# Tuning a helical minibinder against a DUF4325 protein

The starting design is a 71-residue minibinder that lays two helices against its target, a DUF4325 domain-containing protein from Pseudomonadota. All structures and outcomes here are computed rather than measured.

Target sequence: MKTTKVIISTIVDGGICVAASDGQKVYRVIYDIITKGNRAEISFFGVTRMTTAFLNTAVGQLYGELEEGVIRKHLAPPVDYQDWHLARLKMVVERAKVFFADPPAIEKLFEDGRGDADE

Starting binder: SALVEMLERKKAQVLDDMQAVQDKYEDMGDEAEEAGDLALAERIRKKGEEILKKMLDKGFAYHLAIKKAKQ

Here is the predicted structure of the unmutated complex.
């Protein structure tokens, strides 16, 4: 199993990790590494701002696409992080694990979608 | 599809709202810290985290709904 470094600041071309579209780019890189049977190692080098919304997309949604055991095996501990990077990542990951292990009734979201108030 | 596009739009709105909530509570916490009220700053930051956790769930819910709609 090969370990491939995922340097967030290179993928998003900077240290400001706020946009959902940038989160999707990081998600795709990680997803492709893992589904090819390799290990992804996230590096926070150069990340000076990072939102919960960015991490929801970049890392959190992996738990809706892949089994937790697969992610545990293939997502290495992060590197080049400050305490605040790790704390925010842990909050998002722990929430994602809880959510996708027992998601609420999805039909409620489809009912909300037909309600017109949000369109 | 129209359903997928609508769900993507709703998900994008949740993510934008999360960014706004994070910015608001970080600013409020920073102001309390600058004023020397560290206990208030901690309460503000914890409140923001509670709100963001619920919004994370909503984002995850839209992700799952989009996945189902594409099947």
């Amino acid at each position: 199993m090969k370990t491939t470094k995922v340097i967030i600041s290179t993928i998003v071309d900077g240290g400001i990790c706020v946009a959902a579209s940038d989160g999707q780019k990081v998600y795709r890189v990680i997803y492709d590494i893992i589904t090819k049977g390799n290990r992804a190692e996230i590096s926070f080098f150069g990340v000076t701002r990072m939102t919960t919304a960015f991490l929801n997309t970049a890392v959190g949604q992996l738990y809706g696409e892949l089994e937790e055991g697969v992610i545990r095996k293939h997502l290495a501990p992060p590197v080049d992080y400050q305490d605040w990077h790790l704390a925010r990542l842990k909050m998002v990951v722990e929430r994602a694990k809880v959510f996708f292990a027992d998601p609420p009734a999805i039909e409620k979201l489809f009912e909300d979608g037909r309600g017109d108030a949000d369109e | 599809s129209a359903l997928v596009e609508m769900l993507e739009r709703k998900k994008a709105q949740v993510l934008d709202d999360m960014q706004a909530v994070q910015d608001k509570y970080e600013d409020m916490g920073d102001e309390a810290e600058e004023a020397g009220d560290l206990a208030l700053a901690e309460r503000i930051r914890k409140k923001g985290e509670e709100i963001l956790k619920k919004m994370l769930d909503k984002g995850f819910a839209y992700h799952l709904a989009i996945k189902k709609a594409k099947q």

On the binder's first helix, Leu15 and Met18 rest against target Ala53, Gln22 hydrogen-bonds to target Thr52, and Asp23 and Glu26 pair with target arginines. On the second, Leu56 and Phe60 settle between target Asn56 and the helical stretch around target Arg95. Further along, binder His63 meets target Gln61 and Glu65. Each round changes the running best, which at first is this design.

1. What would you expect from Q19N with D23E? Prediction: much weaker binding. On the first helix, Gln19 only grazes target Val18 and Thr51, while Asp23 forms a salt bridge with target Arg49. The variant cannot be placed reliably on the target. A longer acid might fit that bridge poorly, but the two changes cannot be separated here.

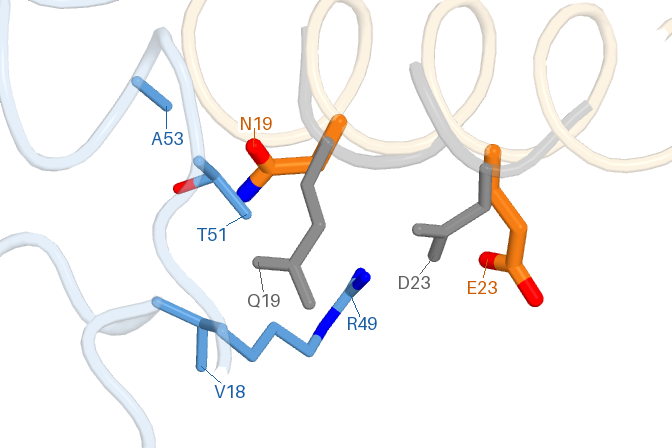
Q19N and D23E laid onto the earlier pose near target Val18, Arg49 and Thr51, with old side chains gray, new ones orange and target residues blue. These views use one predicted model apiece and draw its polar contacts as dashes; the text follows the consensus of the predictions, so the two can differ.

2. Does M6T with F60D enhance binding? Prediction: no, it reduces binding sharply. Binder Met6 touches the target's terminal Glu119, and Phe60 lies against target Asn56, Gly60, Arg95, Ala96, Phe99 and Phe100. No dependable pose emerges for the variant. The likelier culprit is F60D, which offers a small, charged side chain to a largely nonpolar surface.

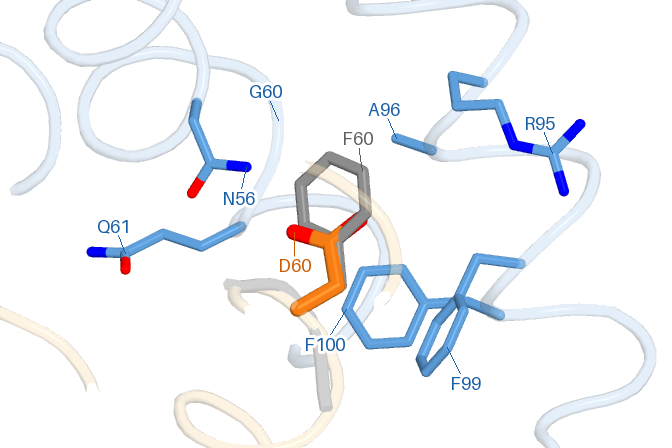
F60D laid onto the earlier pose among target Asn56, Gly60, Ala96, Phe99 and Phe100.

3. Is binding lost with Q22M and A65R? Prediction: yes, it declines steeply. Binder Gln22 hydrogen-bonds to target Thr52, including its backbone, a role methionine is poorly equipped to fill. Binder Ala65 just brushes target Ile106, where arginine would add bulk and charge. Either could matter, and the variant's placement is too uncertain to tell.

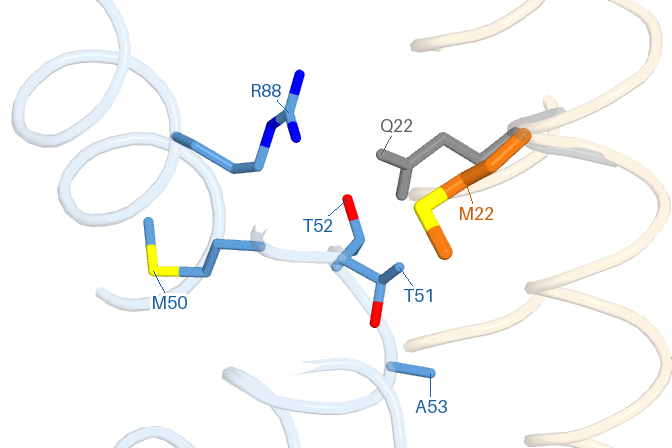
Q22M laid onto the earlier pose beside target Thr51, Thr52 and Arg88.

4. Rank G59D with H63W against the running best: which binds more strongly? Prediction: the variant appears stronger. On the second helix, Asp59 hydrogen-bonds to target Asn56, which glycine hardly reaches. Trp63 gives up histidine's hydrogen bonds to target Gln61 and Glu65 but covers those residues, Gly64 and Phe100. The new bond, the broader ring or both may help, and both changes carry forward.

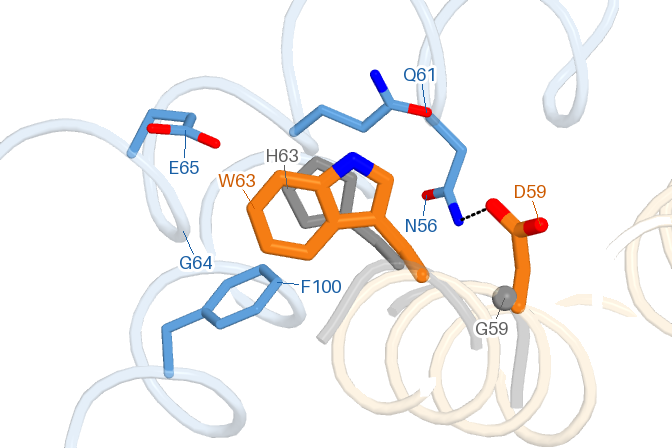
G59D and H63W with target Asn56, Gln61, Gly64, Glu65 and Phe100.

5. What would you expect if Q22E were applied next? Prediction: stronger binding, probably. Glutamate has nearly the shape of glutamine, so this first-helix position keeps its hydrogen bonds to target Thr52. Its negative charge adds a salt bridge to target Arg88, a plausible source of the gain. Q22E joins the running best.

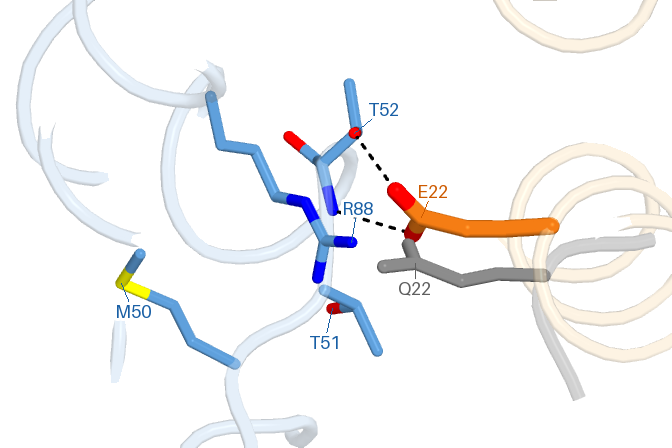
Q22E with target Thr51, Thr52 and Arg88.

6. Does K53E with K58D enhance binding? Prediction: no, it reduces binding. Binder Glu53 lies against target Met91 and Arg95 just as lysine does, while Asp58 loses a faint contact with target Asp118. These contacts explain little. Replacing two positive charges with negative ones may be unfavorable near the target's acidic tail.

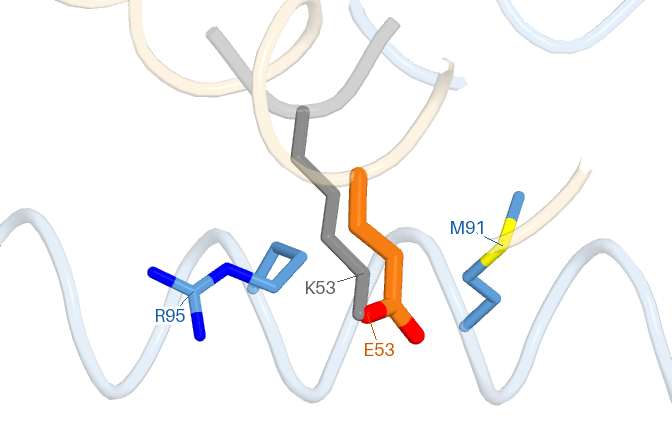
K53E beside target Met91 and Arg95.

7. Is binding lost with K54H and L56W? Prediction: yes, it falls a long way. Binder position 54 has no lasting target contact in either form, but Leu56 is central. Tryptophan there gains a hydrogen bond to target Thr52 yet loses target Val92, and binder Leu52 and Lys53 part from target Met91. The ring is probably too bulky for leucine's spot.

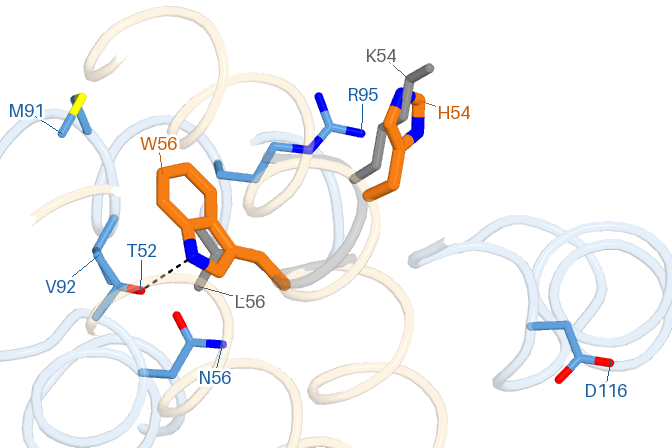
L56W and K54H with target Thr52, Asn56, Met91, Val92 and Arg95.

8. Which binds more strongly, F60V with L64Q or the running best? Prediction: the running best, by a wide margin. Binder Val60 still touches target Phe99 and Phe100 but falls short of Asn56, Gly60 and Ala96. Binder Gln64 keeps target Phe99 and loses Ile106. Thinner nonpolar packing along the second helix is the likely cost.

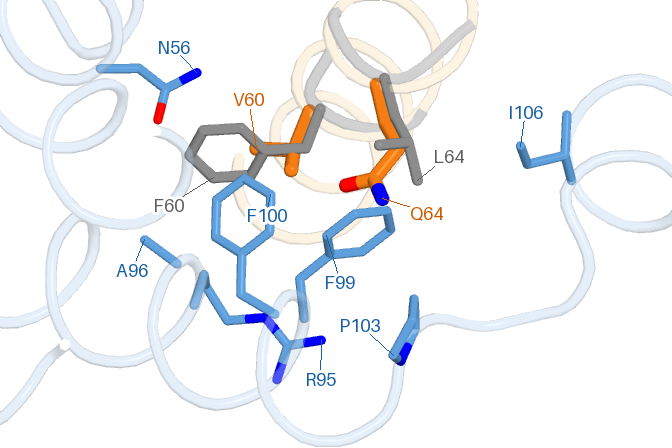
F60V and L64Q with target Asn56, Ala96, Phe99, Phe100 and Ile106.

9. What would you expect from L64A alone? Prediction: roughly unchanged binding. Binder Leu64 rests on target Phe99 and Ile106, whereas alanine only skims Ile106. That packing seems dispensable, which points toward F60V as the larger problem in the previous round. The running best keeps Leu64.

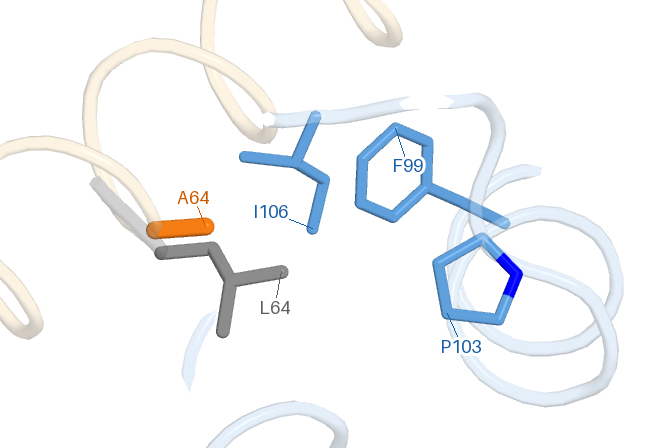
L64A near target Phe99, Pro103 and Ile106.

10. Does D57P with W63H enhance binding? Prediction: no, it greatly reduces binding. Binder Asp57 forms a salt bridge with target Arg95 and leans on Phe99. Proline loses the bridge and most of that packing, and it tends to disrupt helices. Binder His63 covers the same residues as tryptophan, hydrogen-bonding to target Glu65 instead of Gln61. Proline is a natural suspect, though the smaller ring may contribute.

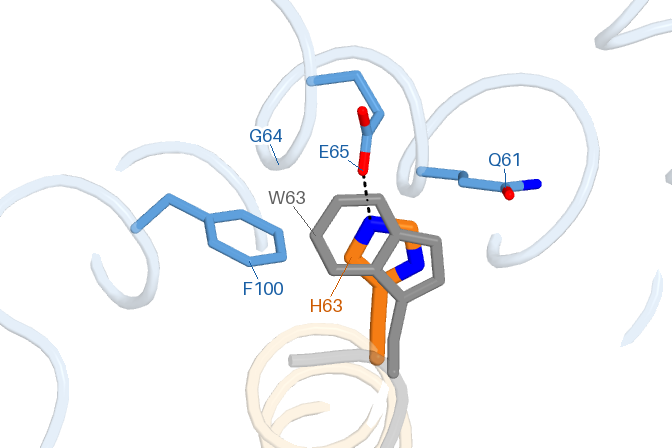
W63H with target Gln61, Gly64, Glu65 and Phe100.

11. Is binding lost with K53W and W63H? Prediction: yes, it drops sharply. Binder Trp53 retains lysine's contacts with target Met91 and Arg95, and His63 again bonds to target Glu65. However, binder Glu49 and Leu52 both lose target Met91, suggesting that the large ring crowds that patch. Giving up Trp63 may add to the damage.

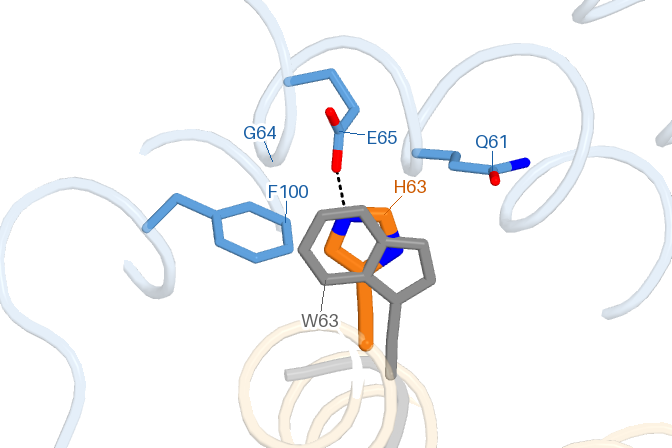
W63H beside target Gln61, Gly64, Glu65 and Phe100.

12. Rank W63Y with L64D against the running best: which is stronger? Prediction: the running best binds more strongly. Binder Tyr63 covers the same patch as tryptophan, with its hydrogen bond moved from target Gln61 to Glu65. Binder Asp64 loses target Ile106 and barely reaches Phe99. Since alanine is tolerated at 64, the cost may come from a charge near nonpolar residues, or from the smaller ring at 63.

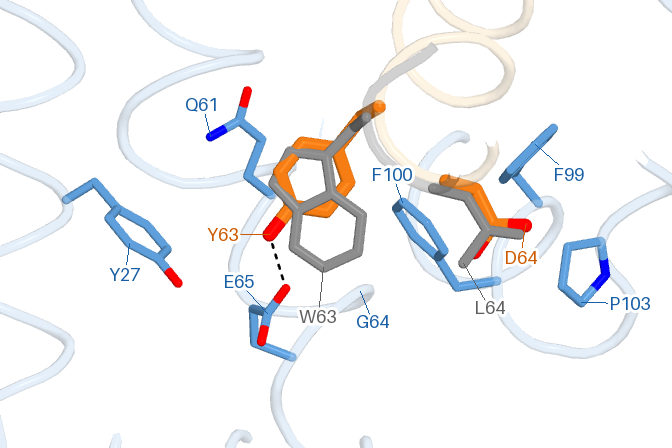
W63Y and L64D with target Gln61, Glu65, Phe99, Phe100 and Pro103.

13. What would you expect from E49Y with L52I? Prediction: weaker binding, likely. Both original residues reach target Met91 from the second helix. Binder Tyr49 nearly loses that contact, while Ile52 keeps it and adds target Thr52. Looser packing at 49 could be responsible, as could isoleucine's branching next to the backbone, which suits helices less well.

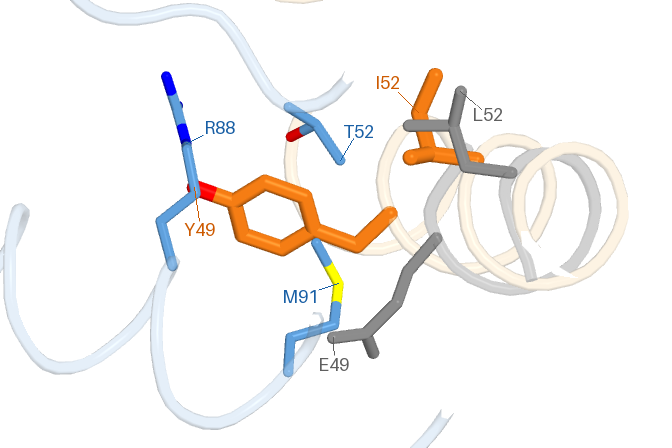
E49Y and L52I with target Thr52, Arg88 and Met91.

14. Does I51V with D57A enhance binding? Prediction: no, binding is much reduced. Binder position 51 makes no consistent target contact before or after. Ala57 loses the salt bridge to target Arg95 and scarcely touches Phe99. Alanine is comfortable in helices, so the missing contacts are the likelier explanation, although I51V could affect the binder's own fold.

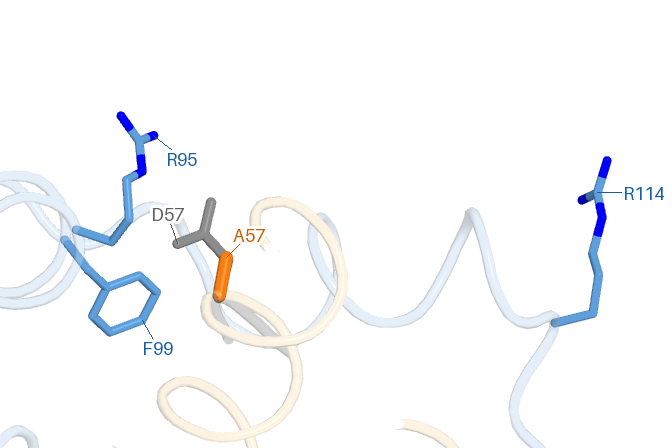
D57A near target Arg95, Phe99 and Arg114.

15. Is binding lost with K53E and K54Y? Prediction: yes, it declines heavily. Binder Glu53 still meets target Met91 and Arg95, and Tyr54 gains only glancing contact with target Leu109 and Asp112. The contacts do not account for so large a drop. Both variants carrying K53E fare poorly, which casts suspicion on it without isolating it.

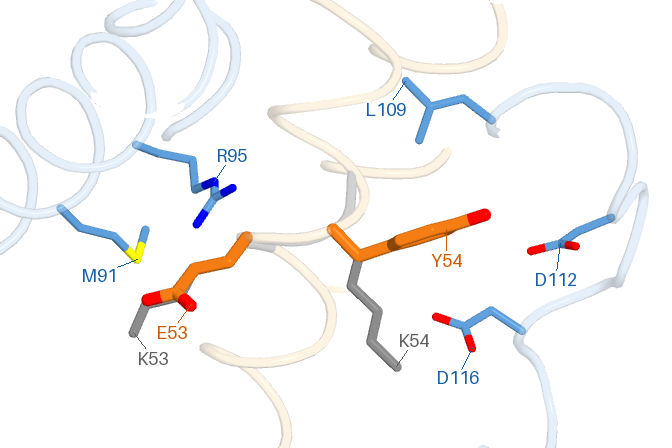
K53E and K54Y with target Met91, Arg95, Leu109 and Asp112.

16. Rank L52F against the running best: which binds more strongly? Prediction: the running best, by far. Leucine and phenylalanine at this second-helix position both touch target Met91, so the contacts give no clear reason. This lone change does show that the position is sensitive, perhaps because a rigid ring fits the space badly.

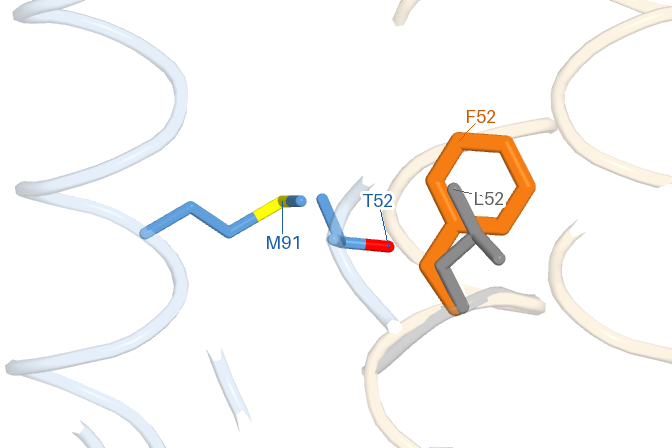
L52F beside target Thr52 and Met91.

17. What would you expect from L15F with Q19N? Prediction: stronger binding, probably. On the first helix, Leu15 touches only target Ala53, whereas Phe15 also reaches Phe54, Val18, Ala19 and Ala20. Binder Asn19 stays against target Thr51 and adds hydrogen bonds to it and to the Val18 backbone. Fuller nonpolar packing and new polar bonds may both help, and both changes carry forward. Q19N also appears in round 1, so a change can fare differently in different company.

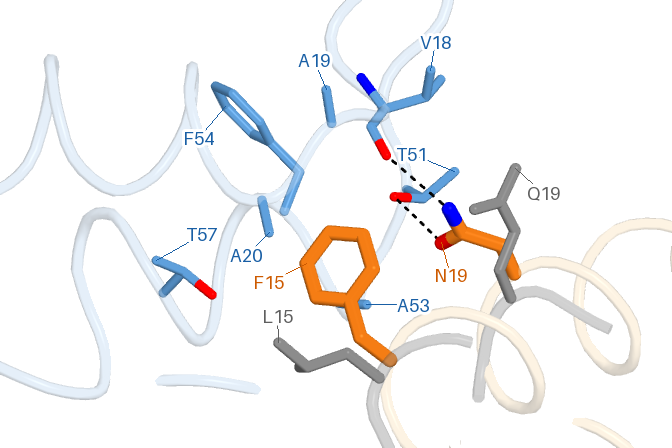
L15F and Q19N with target Val18, Ala19, Ala20, Thr51, Ala53 and Phe54.

18. Does D57Y enhance binding? Prediction: no, binding is essentially unaltered. Binder Tyr57 replaces the salt bridge to target Arg95 with a hydrogen bond and lies against Arg95, Val98 and Phe99. Set beside the alanine and proline variants, this suggests that engaging the patch matters more than carrying a charge. Asp57 stays.

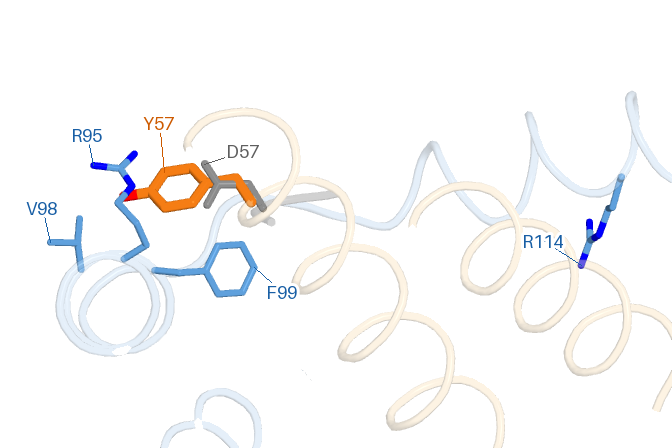
D57Y with target Arg95, Val98 and Phe99.

19. Is binding lost with K10F? Prediction: no, it is preserved at about the same level. Lys10, early in the first helix, only brushes target Asp118, and phenylalanine finds no stable partner on the target. The position seems to contribute little, and the change is not kept.

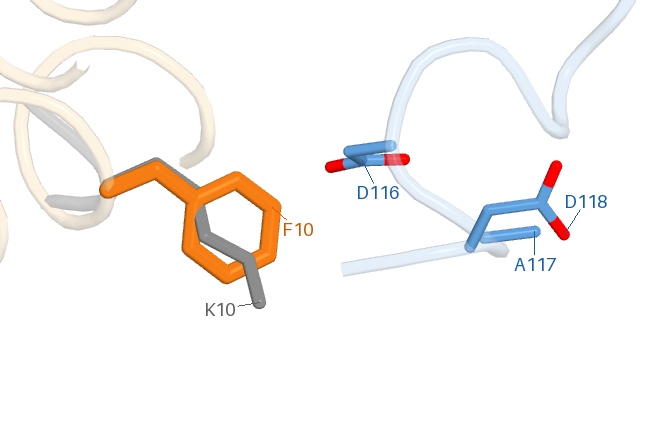
K10F near target Asp116, Ala117 and Asp118.

The best design overall comes from round 17 and carries L15F, Q19N, Q22E, G59D and H63W. It is predicted to bind far better than the start, and its interface is modelled with confidence.

Final binder: SALVEMLERKKAQVFDDMNAVEDKYEDMGDEAEEAGDLALAERIRKKGEEILKKMLDKDFAYWLAIKKAKQ

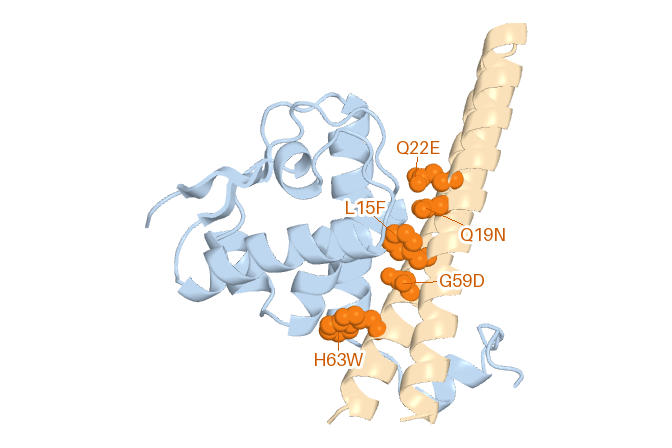
The final complex, with the target pale blue, the binder pale orange and side chains that differ from the start as orange spheres.

On the binder's second helix, the predictions favor a well-fitted nonpolar center: leucine at 56 against target Val92, and phenylalanine at 60 spanning target Asn56 to Phe100. Position 57 does best with a side chain that engages target Arg95 and Phe99, as aspartate and tyrosine both do. Aspartate at 59, bonding to target Asn56, and tryptophan at 63, covering target Gln61 and Glu65, are favored as a pair.

On the first helix, the predictions favor glutamate at 22, serving both target Thr52 and Arg88, the only gain traced to a single change. They also favor phenylalanine at 15, on the nonpolar patch around target Ala20 and Phe54, together with asparagine at 19 beside target Thr51. Binder Asp23 and Glu26 keep salt bridges to target Arg49 and Arg88, respectively.

The predictions argue against phenylalanine at binder position 52. With less certainty, because the changes come in pairs, they also discourage tryptophan at 53 or 56, glutamate at 53, methionine at 22, a small or charged residue at 60, and alanine or proline at 57. Extra bulk appears to pay only where the target has open surface to receive it.